The target is 2-hydroxy-3-keto-5-methylthiopentenyl-1-phosphate phosphatase from a Chlorobiota bacterium: MQDEHLKVHVFCDFDGTITKKDSGDEFFKQFSVFEPYHSQLMDGLFTVTSYYNEVVHKLKHNINQQAIVDFADACETDMYFPQFASLINSYGWHLHIVSDGFRTYIDPILQRILPNNSINVFSNNIISPLSRLNLSQNWKAHYPFADEACTCFCASCKRNIVLSSVHPDALIIYIGDGLSDTCPVTFADMVFAKGKLAAFCNKNGIVHHSWHTFFDIITVLKKRKPVKRDIAKKNRQKAFEQE

The starting design is a 76-residue minibinder: MKIDGKQPIIVDYKGKKIAAEAEPIKEPGYEYSDYISVQIEDESFHFLRKDDELYLMNGFNDNPELAAAIMAVLEQ

A model of the two together, with the target as the first chain:
Amino acid sequence: MQDEHLKVHVFCDFDGTITKKDSGDEFFKQFSVFEPYHSQLMDGLFTVTSYYNEVVHKLKHNINQQAIVDFADACETDMYFPQFASLINSYGWHLHIVSDGFRTYIDPILQRILPNNSINVFSNNIISPLSRLNLSQNWKAHYPFADEACTCFCASCKRNIVLSSVHPDALIIYIGDGLSDTCPVTFADMVFAKGKLAAFCNKNGIVHHSWHTFFDIITVLKKRKPVKRDIAKKNRQKAFEQE
Amino acid sequence: MKIDGKQPIIVDYKGKKIAAEAEPIKEPGYEYSDYISVQIEDESFHFLRKDDELYLMNGFNDNPELAAAIMAVLEQ
């Protein structure tokens, strides 16, 4: 039915989707100066990247690797996500994680819930420059997927990640819960939305499947496979022409 | 030092020569030789080569002197 060149790609948000809470917010609450910067972000006084630059710059000097592992171990995740990942693999589909968060906490969480898995993770990094030779930790944010032309509410341009990662004729499933997912869902053939993303989809007439846990998503996918949507195809073509 | 495949390196740390293994990692958003993994003893370190500088990635390392010793080899 599908040939080797037409594959299904699943793009899955991390914070609030795979994790129960926004693990990025929890990370900066624990290890940085979270307020007033987060409230100022929500009030529109920061871009997402300028907010992240601030809170990453203010990371506490007493952080060590064990504290990060302990944080990751305490993060509650959707208990059906590993079974979901196994299902996607059994279909020969491609699972990608797209996140505005940081590999610093994402990777230890993924190691706990999906050990020995090789999944593409499109996300940001916290890096330390050579000044480490002075034994000071001068952490800064690194955004390999930022795009100055992107007008979405994000630090990693999820729209561009989705559009550039797959063949134009690929079938795209998007799974998310938040404001950073509102741009990429318009390019998907099948959408699973909860939270603020579901509200956006309802307001804008975007067809989607509501879900609470990954078990709901598994249930839908066992009954129905994605099919190409004309509007998603048109949206991808329009986005390509406006590059 | 270019790391263009899995290769041994020797790290001088506290007067001892320690064998380690460096490997370029294929990751989205990075050129192949710019993201480097180093396995040494029971620890793993990740480095980014960016703008002719070397950075420690995504790690809060409790042994910064070891990380610095590795970086010195990679900068050779």

The site centers on the target's N125–S128 strand, which pairs with the binder's backbone at L56 and N58. Around it lie the target's helical R103 and T104, H142 on another strand, a largely hydrophobic patch including I63, I68 and W139, and a loop carrying L130 and R132. All structures and binding effects here are computed, and none has been tested experimentally. Each variant edits the reference, the best design so far.

What does P28R/L56Y do to the binder? Predicted binding is about the same. In a binder loop, P28 lies against target N120, F122 and F145, whereas arginine hydrogen-bonds to target S164. On the binder's pairing strand, Y56 keeps the backbone bond to target S128 and adds contact with target L130. Gains and losses may cancel, and neither edit is kept.

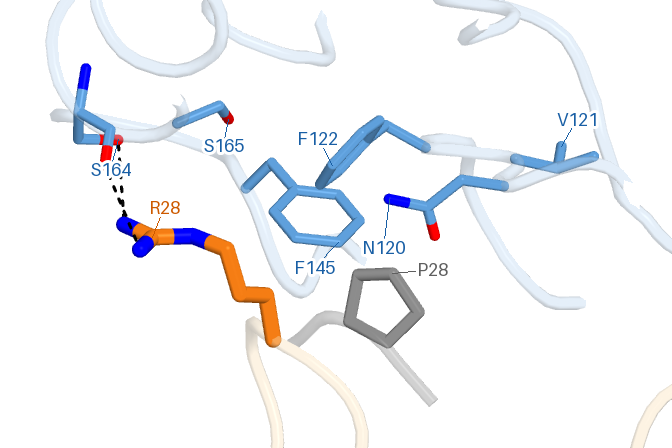
P28R is shown near target N120, F122, F145 and S164, with the old side chain gray, the new one orange and target residues blue. Dashes in these pictures mark polar contacts in a single prediction; only those that persist from model to model count as bonds in the text.

How does L48R, in a binder strand, fare? It is predicted to diminish binding greatly. Leucine rests against target H142, but with arginine the binder cannot be placed reliably. A long, charged side chain probably suits this close nonpolar contact poorly.

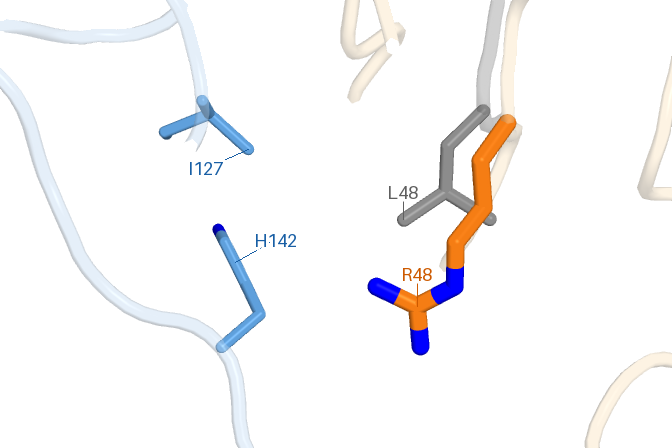
L48R is shown with target I127 and H142.

What follows from L54E/F60V? The variant ranks worse. The binder's strand residue L54 only grazes target P129 and L130, and glutamate finds no lasting partner. The binder's loop residue F60 nestles among target L59, I63, N64, I68, T104 and W139, with backbone bonds to Q65. With valine there, the binder sits differently, and that residue's backbone bonds to target N202. Losing the ring is a plausible cause, though the edits are not separated.

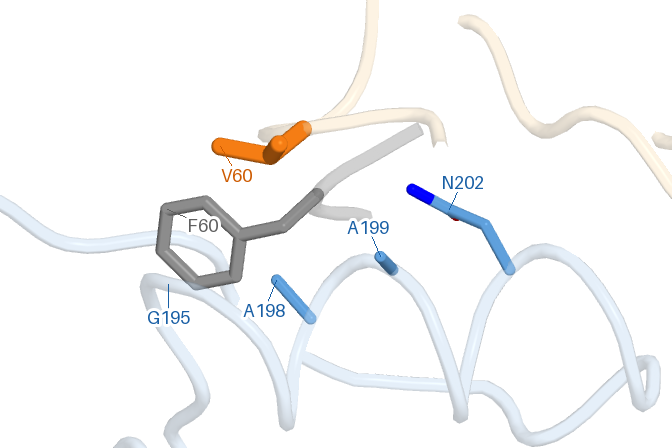
F60V is shown near target A198, A199 and N202, with the old binder laid onto the new pose.

Does N58S change the prediction? The ranking is essentially level, so asparagine stays. In the loop after the binder's pairing strand, N58 hydrogen-bonds to target T104, N125 and the I126 backbone. Serine gives up N125 and a contact with target R103 but preserves the bonds to T104 and I126, suggesting that a small polar residue can do the essential work.

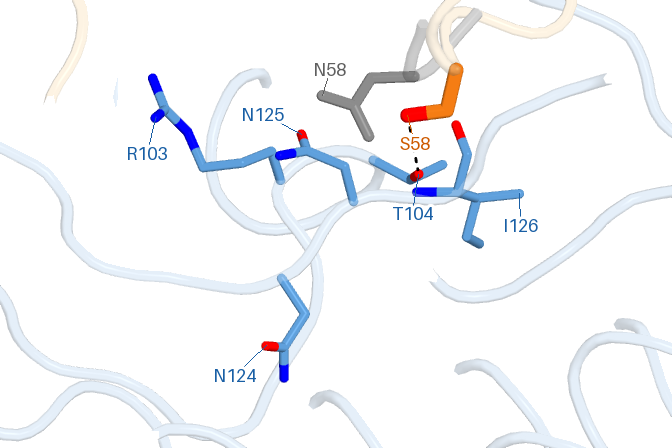
N58S is shown with target R103, T104, N125 and I126.

What about L56N on the pairing strand? This is a predicted loss. The backbone bond to target S128 survives, and binder M57 gains contact with target I127, but binder N58 loses its hold on target R103 and T104. Asparagine favors strands less than leucine does, so it may unsettle the neighboring loop.

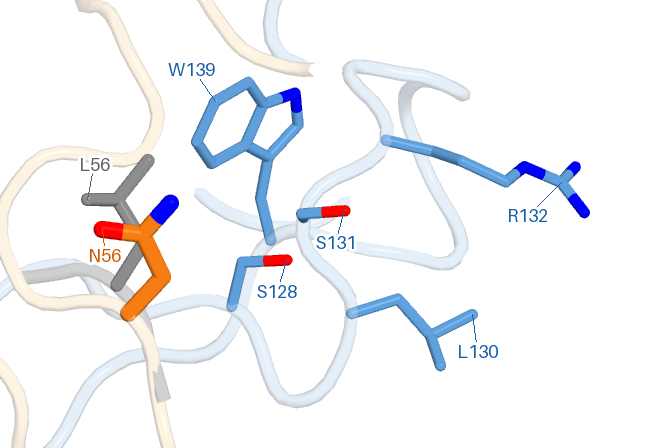
L56N is shown with target S128, L130 and W139.

How does L48K compare with the reference? Predicted binding is much weaker. Where the binder's leucine meets target H142, lysine leaves no dependable bound arrangement. Two positively charged replacements now give the same result, consistent with a cost for burying charge here.

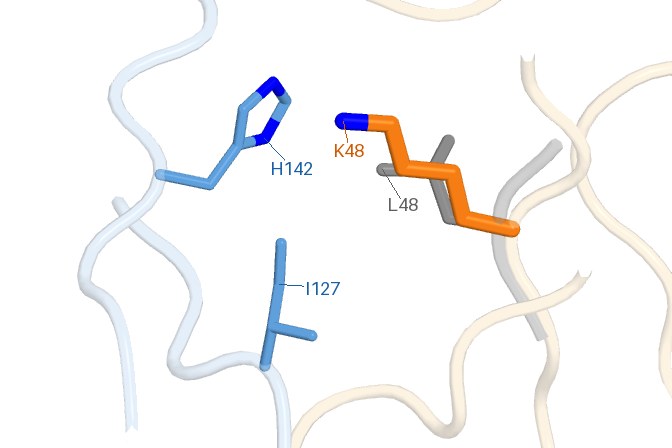
L48K is shown with target I127 and H142.

What happens with S33Y, in a binder loop? It is predicted to boost binding and becomes the reference. Serine has no persistent partner, while tyrosine reaches target H142 and P144, both rings that suit an aromatic neighbor. Binder Y30 also shifts, leaving target N125 and H142 to hydrogen-bond with R103 and the V121 backbone. The benefit may come from both the new ring and this rearrangement.

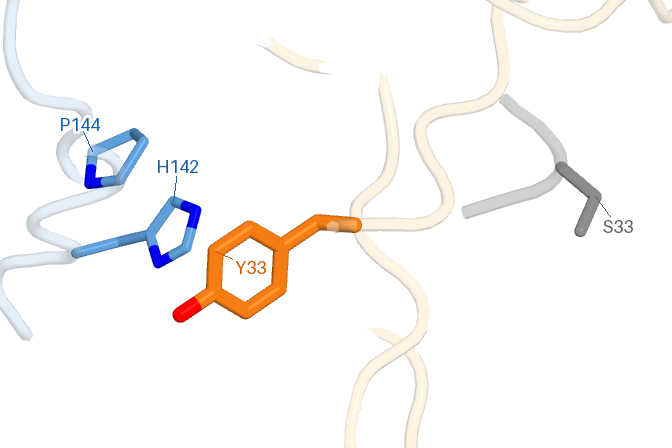
S33Y is shown with target H142 and P144, with the old binder laid onto the new pose.

Where does G59L rank? It comes out about even and is not kept. Glycine in this binder loop only skims target Q65 and W139, whereas leucine contacts target I126, I127, S128 and W139. However, binder N58 loses hydrogen bonds to target T104 and N125, and binder M57 leaves target I127. The extra hydrophobic surface seems to be paid for by its neighbors.

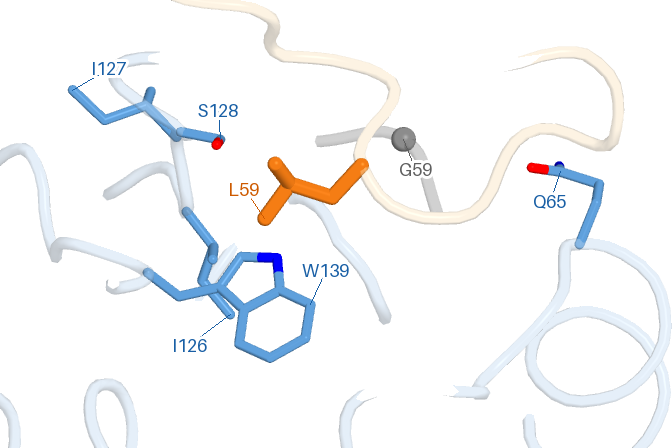
G59L is shown with target Q65, I126, I127, S128 and W139.

What is the effect of M71Y, in the binder's helix? Predicted binding hardly moves, and methionine stays. Tyrosine retains the contact with target L130 and extends to S131. Other contacts slip away, including binder Y33 with target P144 and binder A68 with target R132. There appears to be room for a ring, without a net benefit.

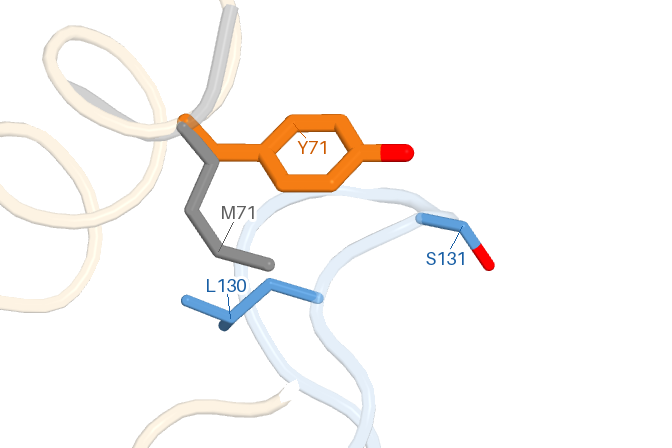
M71Y is shown with target L130 and S131.

How does the binder respond to N61P? It is predicted to bind more tightly, and the edit is carried forward. The loop asparagine merely brushes target Q137, and proline has no regular target contact, while binder N58 gains a hydrogen bond to the target's T104 backbone. Proline restricts backbone motion, so it may help hold the loop bearing N58 and F60 in its bound shape.

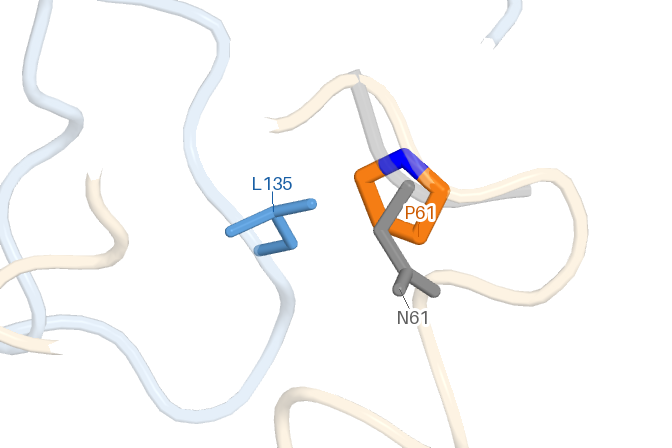
N61P is shown with target L135.

What does N58Q do in that loop? The result is a large predicted loss. Of asparagine's network with target R103, T104, N125 and I126, only the backbone pairing with I126 remains. Binder F60 also loses a backbone bond to target Q65, and binder M57 parts from target I127. Since the smaller serine is tolerated, glutamine's extra methylene probably carries its amide beyond the available partners.

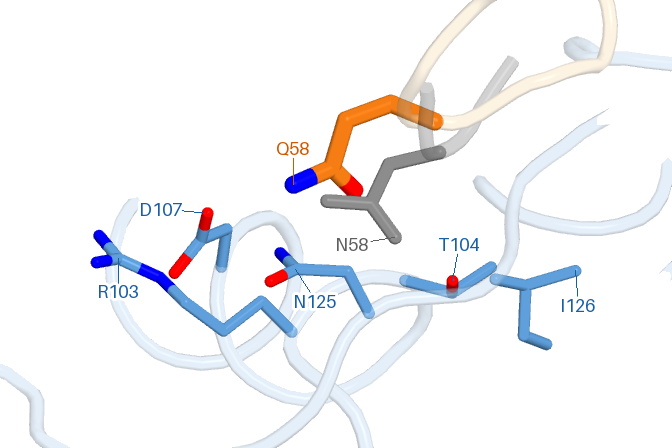
N58Q is shown with target R103, T104, N125 and I126.

Does L54V/L56I alter the ranking? It stays much the same, and both leucines are retained. Binder residue 54 remains at the fringe of target S128 and P129. Binder I56 preserves the backbone bond to target S128 and adds contact with S128 and W139, while binder Y35 gains a hydrogen bond to target N125. These branched side chains suit strands, but the added contacts bring no clear advantage.

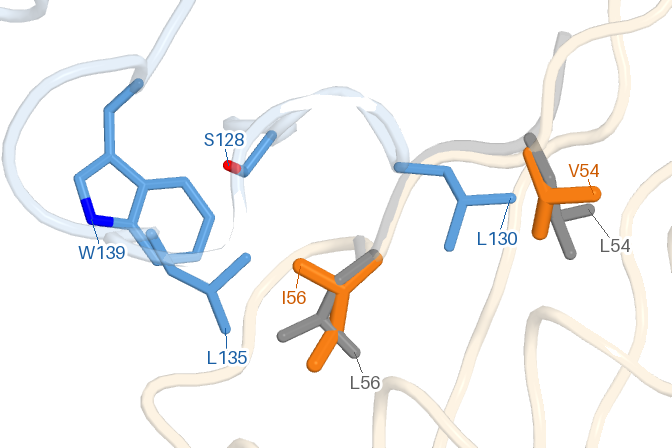
L54V/L56I is shown with target S128, L130 and W139.

What comes of Y35E/M71I? Predicted binding is weaker. On a binder strand, Y35 lies against target H142 and hydrogen-bonds to it, whereas glutamate only grazes target R103. Binder Y30 also loses its links to target R103 and V121. In the binder's helix, I71 still meets target L130, so the lost tyrosine is the likelier cause, although neither edit is tested alone.

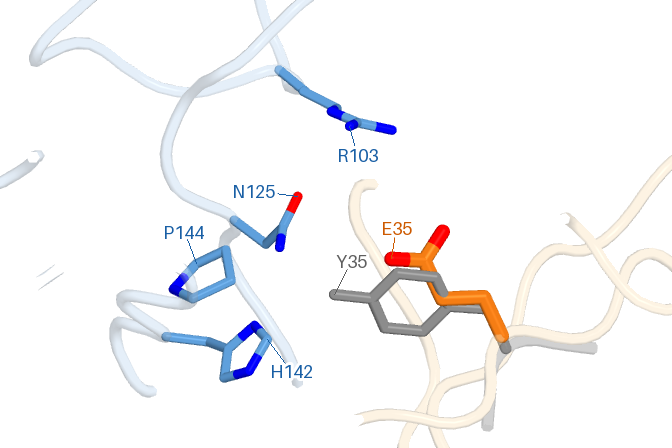
Y35E is shown with target R103, N125, H142 and P144.

How does L56F fare? It ranks worse. Phenylalanine maintains the binder's backbone bond to target S128 and reaches target L135, but binder N58 loses its bond to the target's T104 backbone. That echoes the disturbance seen with L56N. Bulk alone is a doubtful explanation, since tyrosine here ranks level when accompanied by P28R.

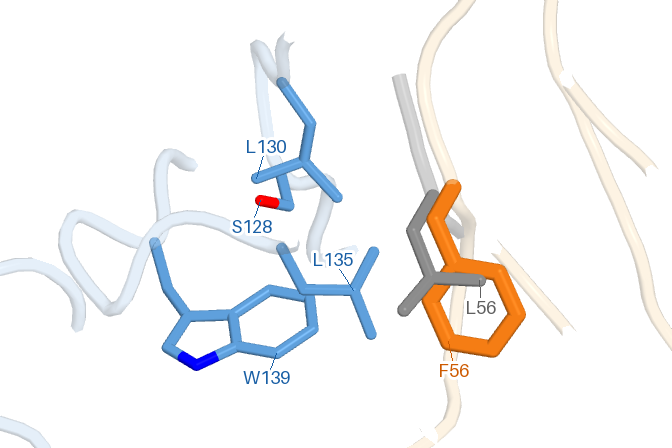
L56F is shown with target S128, L130, L135 and W139.

What does L48F/D62K bring? It is predicted to bind far more weakly. Binder F48 touches target I127 and H142, just as leucine does in the reference. In a binder loop, D62 is only marginally near target N64 and Q65, and lysine engages nothing consistently. Binder E75 gains a salt bridge to target R132, while binder Y30 loses contact with target V121. These changes do not explain so large a drop, and either edit could be responsible.

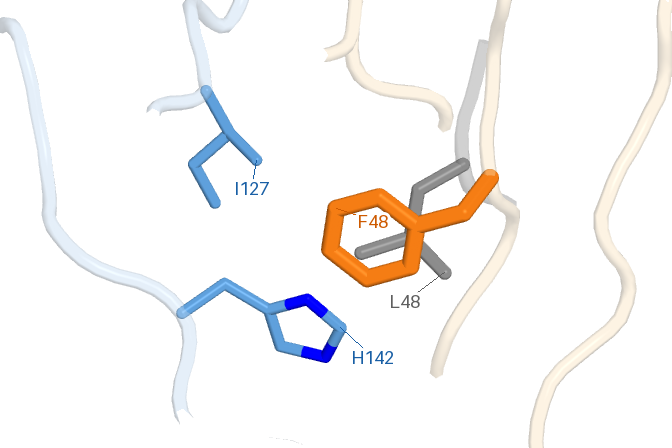
L48F is shown with target I127 and H142.

What happens with F60L alone? Predicted binding is far weaker. The binder's leucine still reaches target I63, I68 and W139, but loses N64, T104 and the backbone bonds to Q65. Binder M57 also leaves target I127. Together with the valine variant, this suggests that hydrophobicity is not enough: the broad ring may both fill the patch and position the loop's backbone.

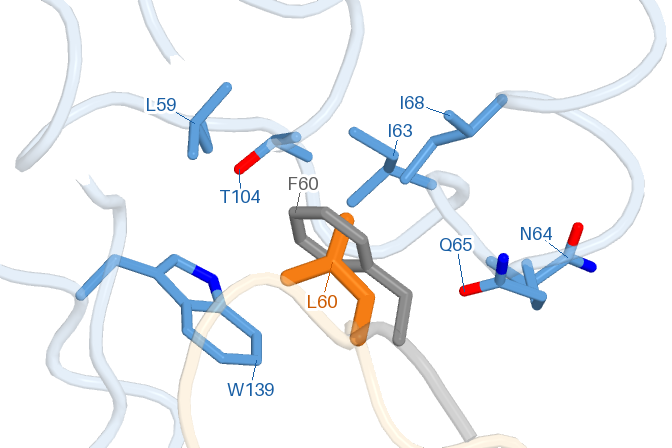
F60L is shown with target I63, N64, Q65, I68, T104 and W139.

Where does Y32K/A72E stand? It is a predicted gain and becomes the reference. The binder's loop position 32 has no stable target contact before or after. In the binder's helix, A72 likewise has none, but glutamate forms a salt bridge with target R132. Binder A68 gains contact with target S131, while binder Y33 leaves target P144. The new charge pair is an attractive explanation, though a contribution from Y32K cannot be excluded.

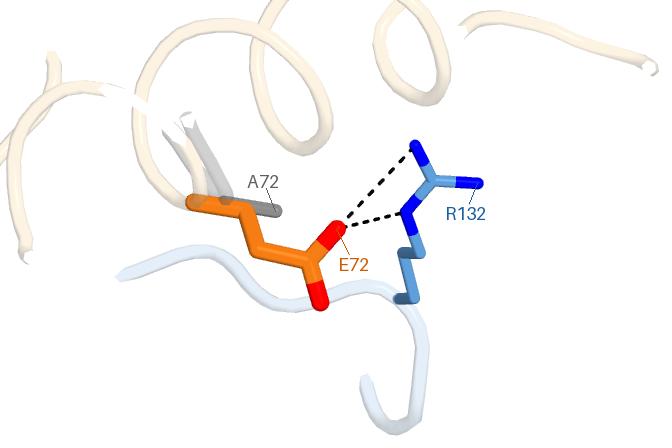
A72E is shown with target R132.

What does E27N do in its binder loop? It is predicted to diminish binding. Glutamate's salt bridge with target R103 gives way to neutral hydrogen bonds with R103 and the target's V121 backbone. Binder Y30 also loses its contacts with target V121 and the S123 backbone. The charge pair probably holds this loop better than the amide can, and E27 stays.

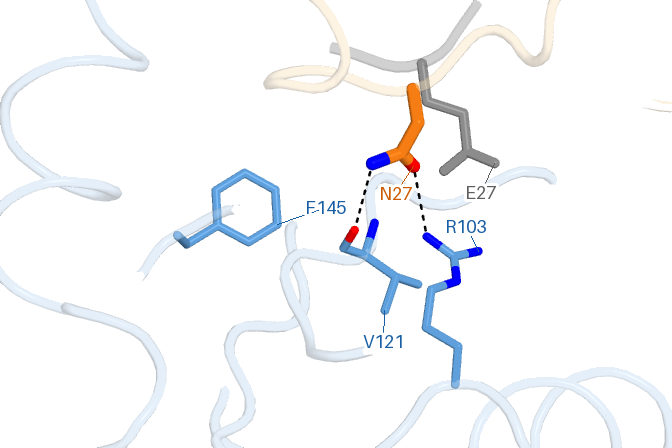
E27N is shown with target R103, V121 and F145.

The best design overall carries Y32K/S33Y/N61P/A72E, ranks far better than the start and has a confidently modeled interface: MKIDGKQPIIVDYKGKKIAAEAEPIKEPGYEKYDYISVQIEDESFHFLRKDDELYLMNGFPDNPELAAAIMEVLEQ

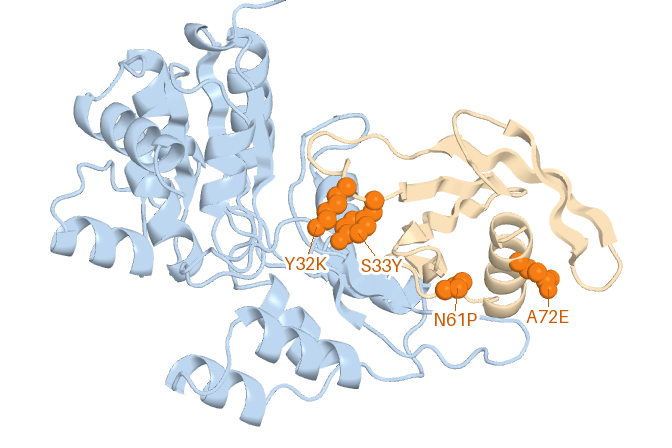
The whole final complex is shown with the target pale blue, the binder pale orange and side chains that differ from the start as orange spheres.

For this target, the predictions favor a binder that pairs its backbone with target S128 and I126 through positions 56 and 58, supported by binder Y55 and M57 against target I127. Binder position 58 calls for a short polar side chain, asparagine or serine, and position 60 for phenylalanine against target I63, I68 and W139. Proline at binder position 61 is favored, perhaps because it stiffens that loop.

Around target H142, the predictions prefer leucine at binder position 48 and tyrosines at 33 and probably 35, with binder Y30 bonding to target R103 and the nearby backbone. At the edges they favor glutamates facing target arginines: binder E27 with R103 and, less certainly, binder E72 with R132. The binder changes to avoid are positive charge at 48, asparagine or phenylalanine at 56, glutamine at 58, a smaller aliphatic residue at 60 and loss of the charge at 27. Extra contacts, as at binder positions 59 and 71, bring no predicted benefit when existing ones are lost in exchange.